Side-chain replacements in a nanobody against a gamma-butyrobetaine hydroxylase-like domain

The target is a gamma-butyrobetaine hydroxylase-like N-terminal domain-containing protein from Gammaproteobacteria: MQPKTKPTDIILHNQSRTLELLFDNGERFQLPWEYLRVFSPSKEVRARFGKDRILVLDKQDVVLEKIKPIGNYAVKLYFSDGHNSGLYDWRFLYELGINQASYWQEHLDRVAQLDN

The starting binder is a 122-residue nanobody (VHH): QWQLVESGGGLVQAGGSLRLSCTASGFTLGDYAVGWYRQTAGNEREWVAFIIRSGGTDYADSVKGRFTISRDNAKNTVYLQMNSLKPEDTAVYYCAAGRFASDDGIGGYDYWGQGTPVTVSS

The two are predicted to dock like this:
């Protein structure tokens, strides 16, 4: 990951339920609100015992209600299910953007395993 | 002390044009995304347009092709050029500035103007 990359623009798309990030290296990502909620960096989600993230379910209808800037390095996201404990720094948002397809597939695979 | 002030509203006949201005004092508007919203009595504010820091723009479907948002950083001002005005465009128009743009919500904007009334007569 490139820790020096910063967003130049952040756009909240309420109609498509995405957060768009334009980074200063020219990368542009459109991150679904559900994806941001599922991969929240909060302690409650990341990992118990430092191994696997908690499998976050049933967030297809979550609304991103508020974005609060934290200094010049991160945002705090406030979701309609009351979750607001994740601090999304620019490095993590970039990581989520670059890995969107693979991380989402990982999530879907984990969800499918629960149905078995 | 920061301020964000709209101007240029007024009464205009249908089919006419107005240019709204949104001027900042106390901060550099070019460092912010800027949005225009409008509101009729008894309704929530409706998003109209935004311009992001890098210069990209977007518009609500109801105004696309008729309204143009632009920025003049030397004057610390953002404009909304409103052409082919319809009675349905009658509202109080607000500008807002923030670190984030939004296409129909008001979250993320740090500064709001007082509003400028626009009336479009038939």
């Amino acid at each position: 990951m490139q820790p020096k990359t910063k967003p130049t623009d952040i756009i909240l798309h309420n109609q498509s339920r995405t957060l768009e990030l334009l980074f200063d290296n020219g990368e542009r990502f459109q991150l679904p609100w559900e994806y941001l909620r599922v991969f929240s960096p909060s302690k409650e989600v990341r990992a118990r015992f430092g191994k696997d993230r908690i499998l976050v379910l049933d967030k297809q209808d979550v609304v991103l209600e508020k974005i609060k800037p934290i200094g010049n390095y991160a945002v705090k996201l406030y979701f309609s299910d009351g979750h607001n404990s994740g601090l999304y720094d620019w490095r993590f948002l970039y990581e989520l953007g670059i890995n969107q397809a693979s991380y989402w597939q990982e999530h879907l695979d984990r969800v499918a395993q629960l149905d078995n | 002390q920061w301020q964000l002030v709209e101007s240029g509203g007024g009464l205009v006949q249908a089919g006419g044009s107005l240019r709204l201005s949104c001027t900042a004092s106390g901060f550099t508007l070019g460092d912010y995304a800027v949005g225009w919203y409008r509101q009729t009595a008894g309704n929530e504010r409706e998003w109209v347009a935004f311009i992001i820091r890098s210069g990209g723009t977007d518009y609500a479907d109801s105004v696309k092709g008729r309204f143009t948002i632009s920025r003049d950083n030397a004057k610390n001002t953002v404009y909304l050029q409103m052409n082919s005005l319809k009675p349905e465009d009658t509202a109080v128009y607000y500008c807002a500035a923030g670190r984030f743009a939004s296409d129909d919500g008001i979250g993320g904007y740090d500064y709001w103007g007082q509003g400028t009334p626009v009336t479009v007569s038939s």

The site takes in the target's strand from T8 to H13, the flanking loop residues P7, N14 and Q15, further strand residues L22, K66, I67, P69 and V75, and W90 on a helix. Numbering runs sequentially along each chain, with no antibody scheme.

All structures and binding outcomes here are computational estimates, and none has been measured. Each step makes one or more replacements in the parent, the best design so far.

Step 1. Q: With D104N, in the binder's CDR3 loop, does the nanobody become less sticky toward the target? A: No, it is predicted to be about equally sticky. The starting design has no reliable pose, so the aspartate's contacts are unknown. The asparagine rests against target N14 and hydrogen-bonds to it, but this brings no clear advantage, and the parent stays.

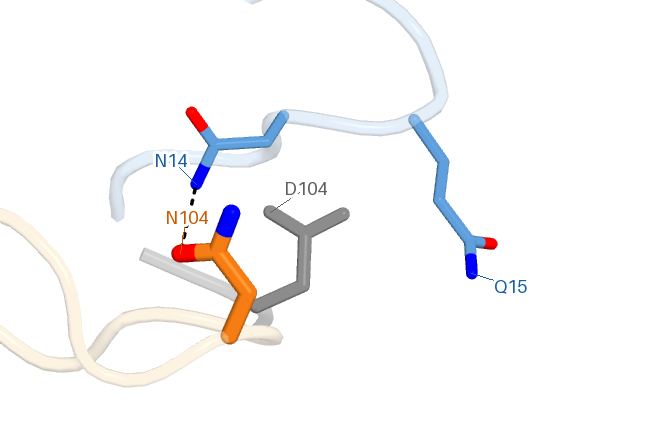
D104N beside target N14 and Q15, with the old side chain in gray, the new one in orange and target residues in blue. Throughout, dashed lines are the polar contacts of just the one model drawn; the text follows the consensus of the predictions, so the two can differ.

Step 2. Q: Would S102Q, in CDR3, be preferred over the parent for engaging the target? A: Yes, it is predicted to bind better. Where the parent cannot be placed with confidence, this variant settles with its glutamine against target L12. The longer side chain plausibly reaches surface that serine cannot. S102Q is carried forward.

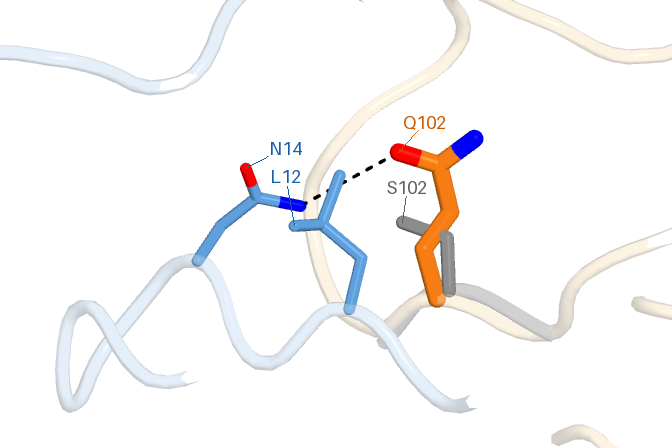
S102Q with target L12 and N14.

Step 3. Q: Consider F50M in CDR2 with F100L in CDR3. Does the pair raise, lower or preserve binding? A: It lowers predicted binding sharply. In the parent, binder F50 lies against target I11, and binder F100 against target I10, I67, P69 and V75. The variant has no dependable pose. Smaller, flexible side chains may cover this hydrophobic surface less well than rings, though neither replacement can be blamed alone.

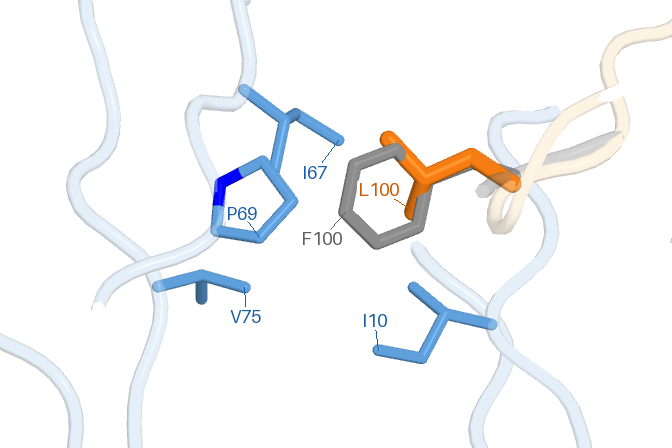
F100L with target I10, I67, P69 and V75.

Step 4. Q: Does A101V, in CDR3, bind more tightly or more loosely than the parent? A: Far more loosely, by prediction. Binder A101 makes backbone-to-backbone hydrogen bonds with target I10 and L12, as paired strands do, and touches I11. With valine, no convincing pose emerges. A branched side chain may fit poorly where the backbones come so close.

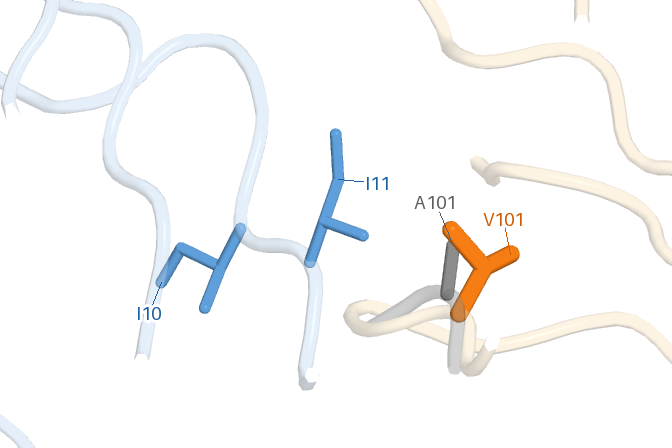
A101V with target I10 and I11.

Step 5. Q: How does F100Y with D103L, both in CDR3, fare against the parent? A: It is predicted to fare worse. The tyrosine keeps target I10 and I67 and adds L12, but leaves P69 and V75. The leucine retains backbone pairing with target L12 and contact with H13. Its own backbone bonds to target N14, but its side chain cannot repeat the aspartate's hydrogen bond to that residue's backbone. Either replacement could account for the decline.

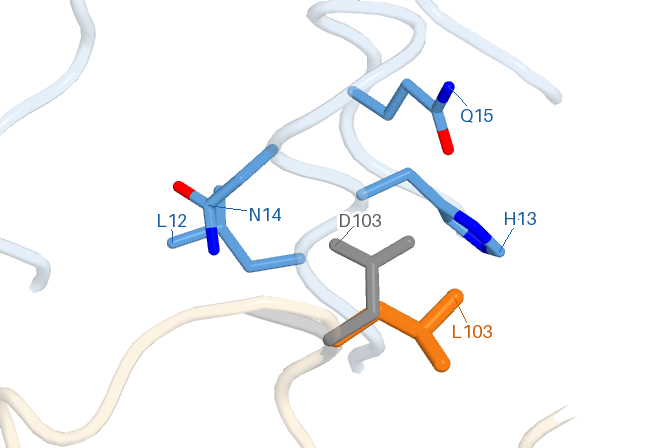
D103L with target L12, H13, N14 and Q15.

Step 6. Q: With S54Y, in CDR2, does the binder become less sticky? A: Yes, much less sticky in the model. Binder S54 hydrogen-bonds to target D9 through both its backbone and its hydroxyl, while the tyrosine variant cannot be placed reliably. Serine's short reach probably suits this grip on a carboxylate, whereas tyrosine holds its hydroxyl beyond a bulky ring.

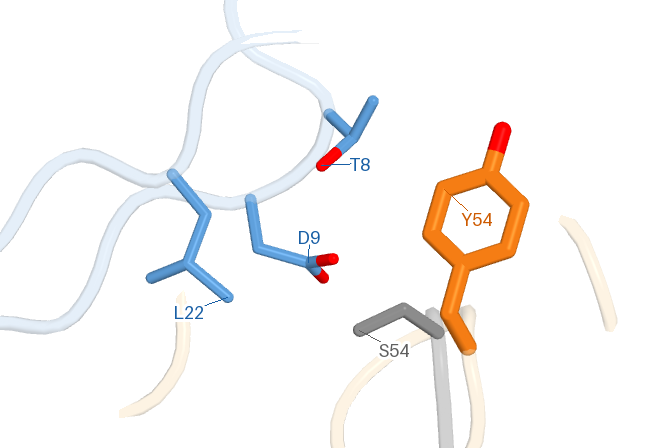
S54Y with target T8, D9 and L22.

Step 7. Q: Would I52V, in CDR2, be preferred over the parent? A: No, neither is expected to bind appreciably better. Isoleucine and valine both sit against target D9 and I11, so the extra carbon appears dispensable. The parent keeps I52.

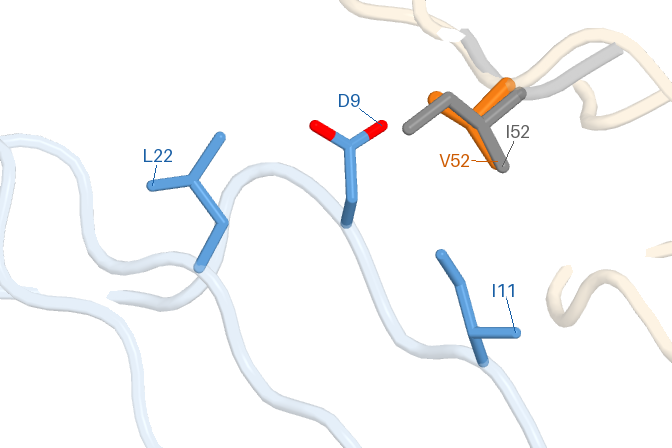
I52V with target D9, I11 and L22.

Step 8. Q: Consider I52K with D103L. Is binding raised, lowered or preserved? A: Predicted binding is greatly lowered. The parent has I52 against target D9 and I11, and D103 hydrogen-bonded to target L12 and N14. The variant finds no trustworthy pose. It both adds a positive charge and removes a negative one, and this step cannot separate the effects.

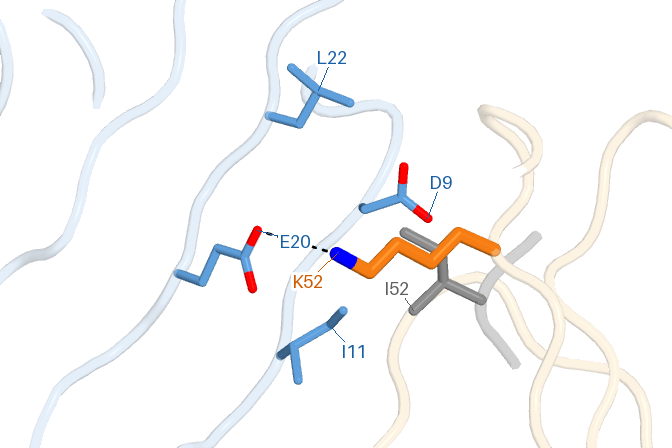
I52K with target D9, I11, E20 and L22.

Step 9. Q: Does S54Y, combined with R99V in CDR3, bind more tightly or more loosely than the parent? A: More loosely, the model suggests. Binder S54 bonds to target D9 and binder R99 leans on target P69, but the variant's placement is uncertain. The drop is smaller than with S54Y alone, and without a pose the contacts cannot say why.

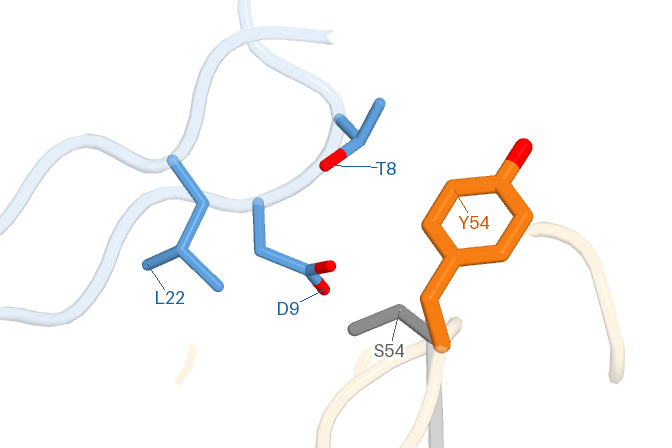
S54Y near target T8, D9 and L22.

Step 10. Q: How does R99W fare compared with the parent? A: It is predicted to fare far better. Arginine touches only target P69, whereas tryptophan spreads over I10, I67, P69 and V75. A broad, uncharged ring likely suits this hydrophobic patch. Nearby, binder F100 trades target P69 for L12, and binder D103 gains packing and a further hydrogen bond with target N14. R99W joins S102Q in the parent.

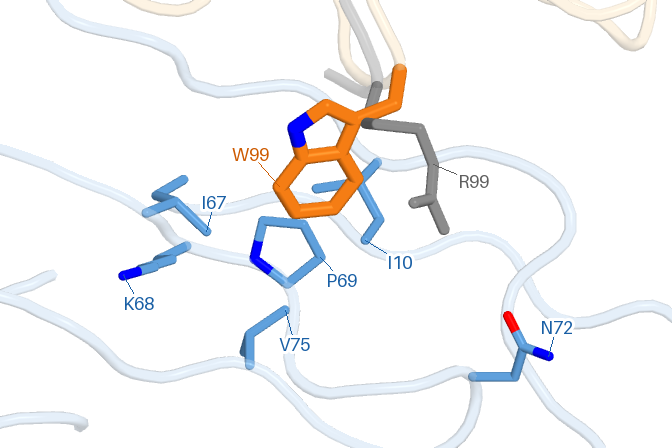
R99W with target I10, I67, K68, P69, N72 and V75.

Step 11. Q: With I52K alone, does the binder become less sticky? A: Yes, far less sticky by prediction. Isoleucine's packing against target D9 and I11 gives way to a complex with no settled pose. Although lysine could in principle pair with target D9, it is probably too long or too highly charged for a place beside target I11.

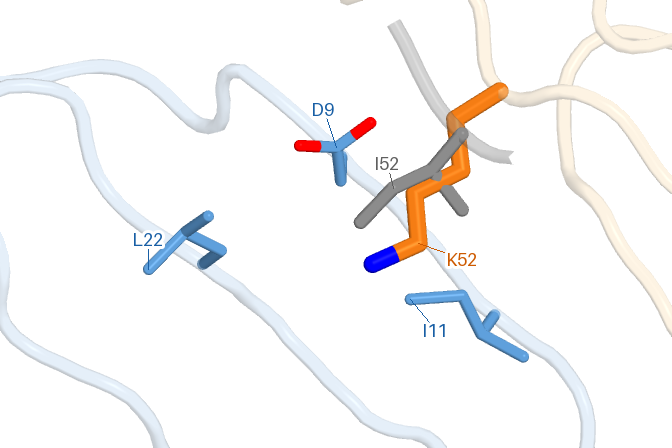
I52K with target D9, I11 and L22.

Step 12. Q: Would A101V be preferred over the parent now that W99 is present? A: No, the parent is predicted to bind far better. Valine keeps alanine's backbone bonds to target I10 and L12 and its contact with I11, while binder D103 loses a hydrogen bond to target N14. Crowding may disturb the loop, but so small a contact change does not fully explain the loss.

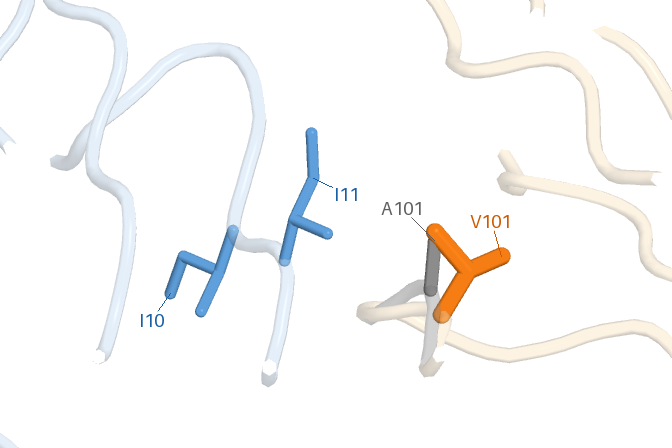
A101V beside target I10 and I11.

Step 13. Q: Consider D103Q. Does it raise, lower or preserve binding? A: It lowers computed binding steeply. The aspartate hydrogen-bonds to the backbones of target N14 and Q15 and to the N14 side chain. Glutamine keeps the pairing with target L12 but exchanges those loop bonds for one to H13. Binder Q102 also loses a bond to target N14, although binder W99 gains contact with target W90. The short carboxylate seems better matched to this loop.

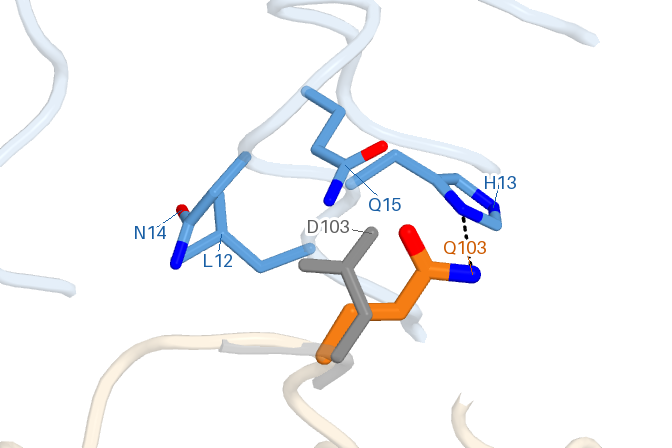
D103Q with target L12, H13, N14 and Q15.

Step 14. Q: Does A101Q with G105N, both in CDR3, bind more tightly or more loosely than the parent? A: Much more loosely, according to the prediction. Binder A101 pairs with the target strand at I10 and L12, and binder G105 only grazes target N14. The variant has no credible pose. Crowding at position 101 would agree with the valine results, but losing glycine's flexibility may also matter.

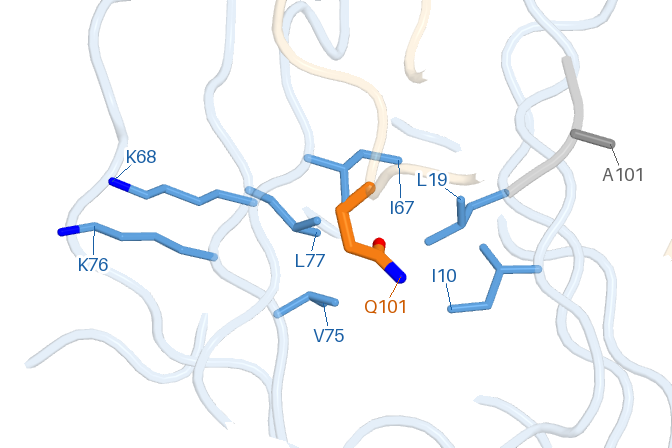
A101Q, laid onto the parent's pose, with target residues including I10, I67 and V75.

Step 15. Q: How does I52T with F100Y fare against the parent? A: It fares better in the prediction. Threonine keeps the packing against target D9 and I11 and adds a hydrogen bond to D9. Tyrosine touches target I10, L12 and I67, as phenylalanine does. Binder R53 gains a bond to the backbone of target P7, while binder D103 loses its packing on target N14 and its bond to that side chain. The new CDR2 bonds may explain the gain, but neither replacement is tested alone. Both are carried forward.

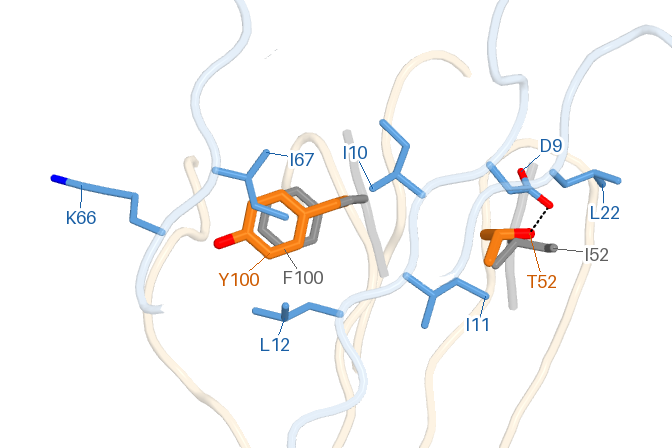
I52T and F100Y with target D9, I10, I11, L12, L22, K66 and I67.

Step 16. Q: With Q102H, does the binder become less sticky? A: Yes, it is predicted to be less sticky. Histidine still rests on target L12 but lacks glutamine's hydrogen bond to target N14, and binder R53 loses its bond to target P7. The flexible amide may combine packing and bonding more easily than a ring. The parent keeps Q102.

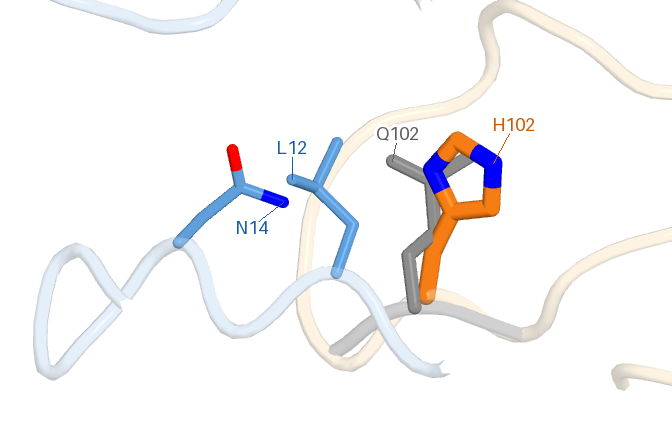
Q102H with target L12 and N14.

The best design of the series carries I52T, R99W, F100Y and S102Q, and is predicted to bind far better than the start, with a confidently modelled interface: QWQLVESGGGLVQAGGSLRLSCTASGFTLGDYAVGWYRQTAGNEREWVAFITRSGGTDYADSVKGRFTISRDNAKNTVYLQMNSLKPEDTAVYYCAAGWYAQDDGIGGYDYWGQGTPVTVSS

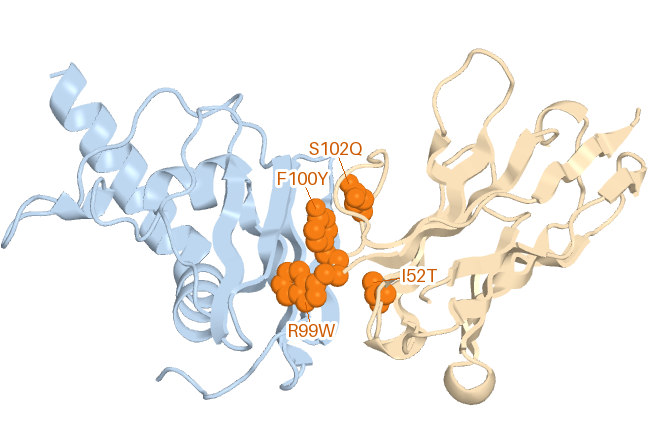
The whole final complex, with the target in pale blue, the binder in pale orange and the side chains that differ from the start as orange spheres.

What, then, does this target want from a binder? The predictions favor a CDR3 that pairs with the target's strand at I10 and L12, through the backbones of binder A101 and D103. Position 101 does best as a small alanine. Aspartate at 103 and glutamine at 102 supply hydrogen bonds to the target's N14 and Q15 loop, while binder position 104 accepts aspartate or asparagine, at least in the starting design.

Over the target's hydrophobic patch of I10, L12, I67, P69, V75 and W90, the predictions favor aromatic rings, most clearly tryptophan at binder position 99. Position 100 carries phenylalanine or tyrosine, and the choice remains open because tyrosine appears in both a losing and a winning pair. In CDR2, binder F50 covers target I11 and binder R53 bonds to the backbone of target P7 and T8. Around target D9, compact side chains are favored: serine at binder position 54, and a beta-branched residue at 52, where threonine can both pack and hydrogen-bond.

The predictions argue against lysine at binder position 52, tyrosine at 54, added bulk at 101, histidine at 102, glutamine at 103, and giving up the rings at 50 and 100 together.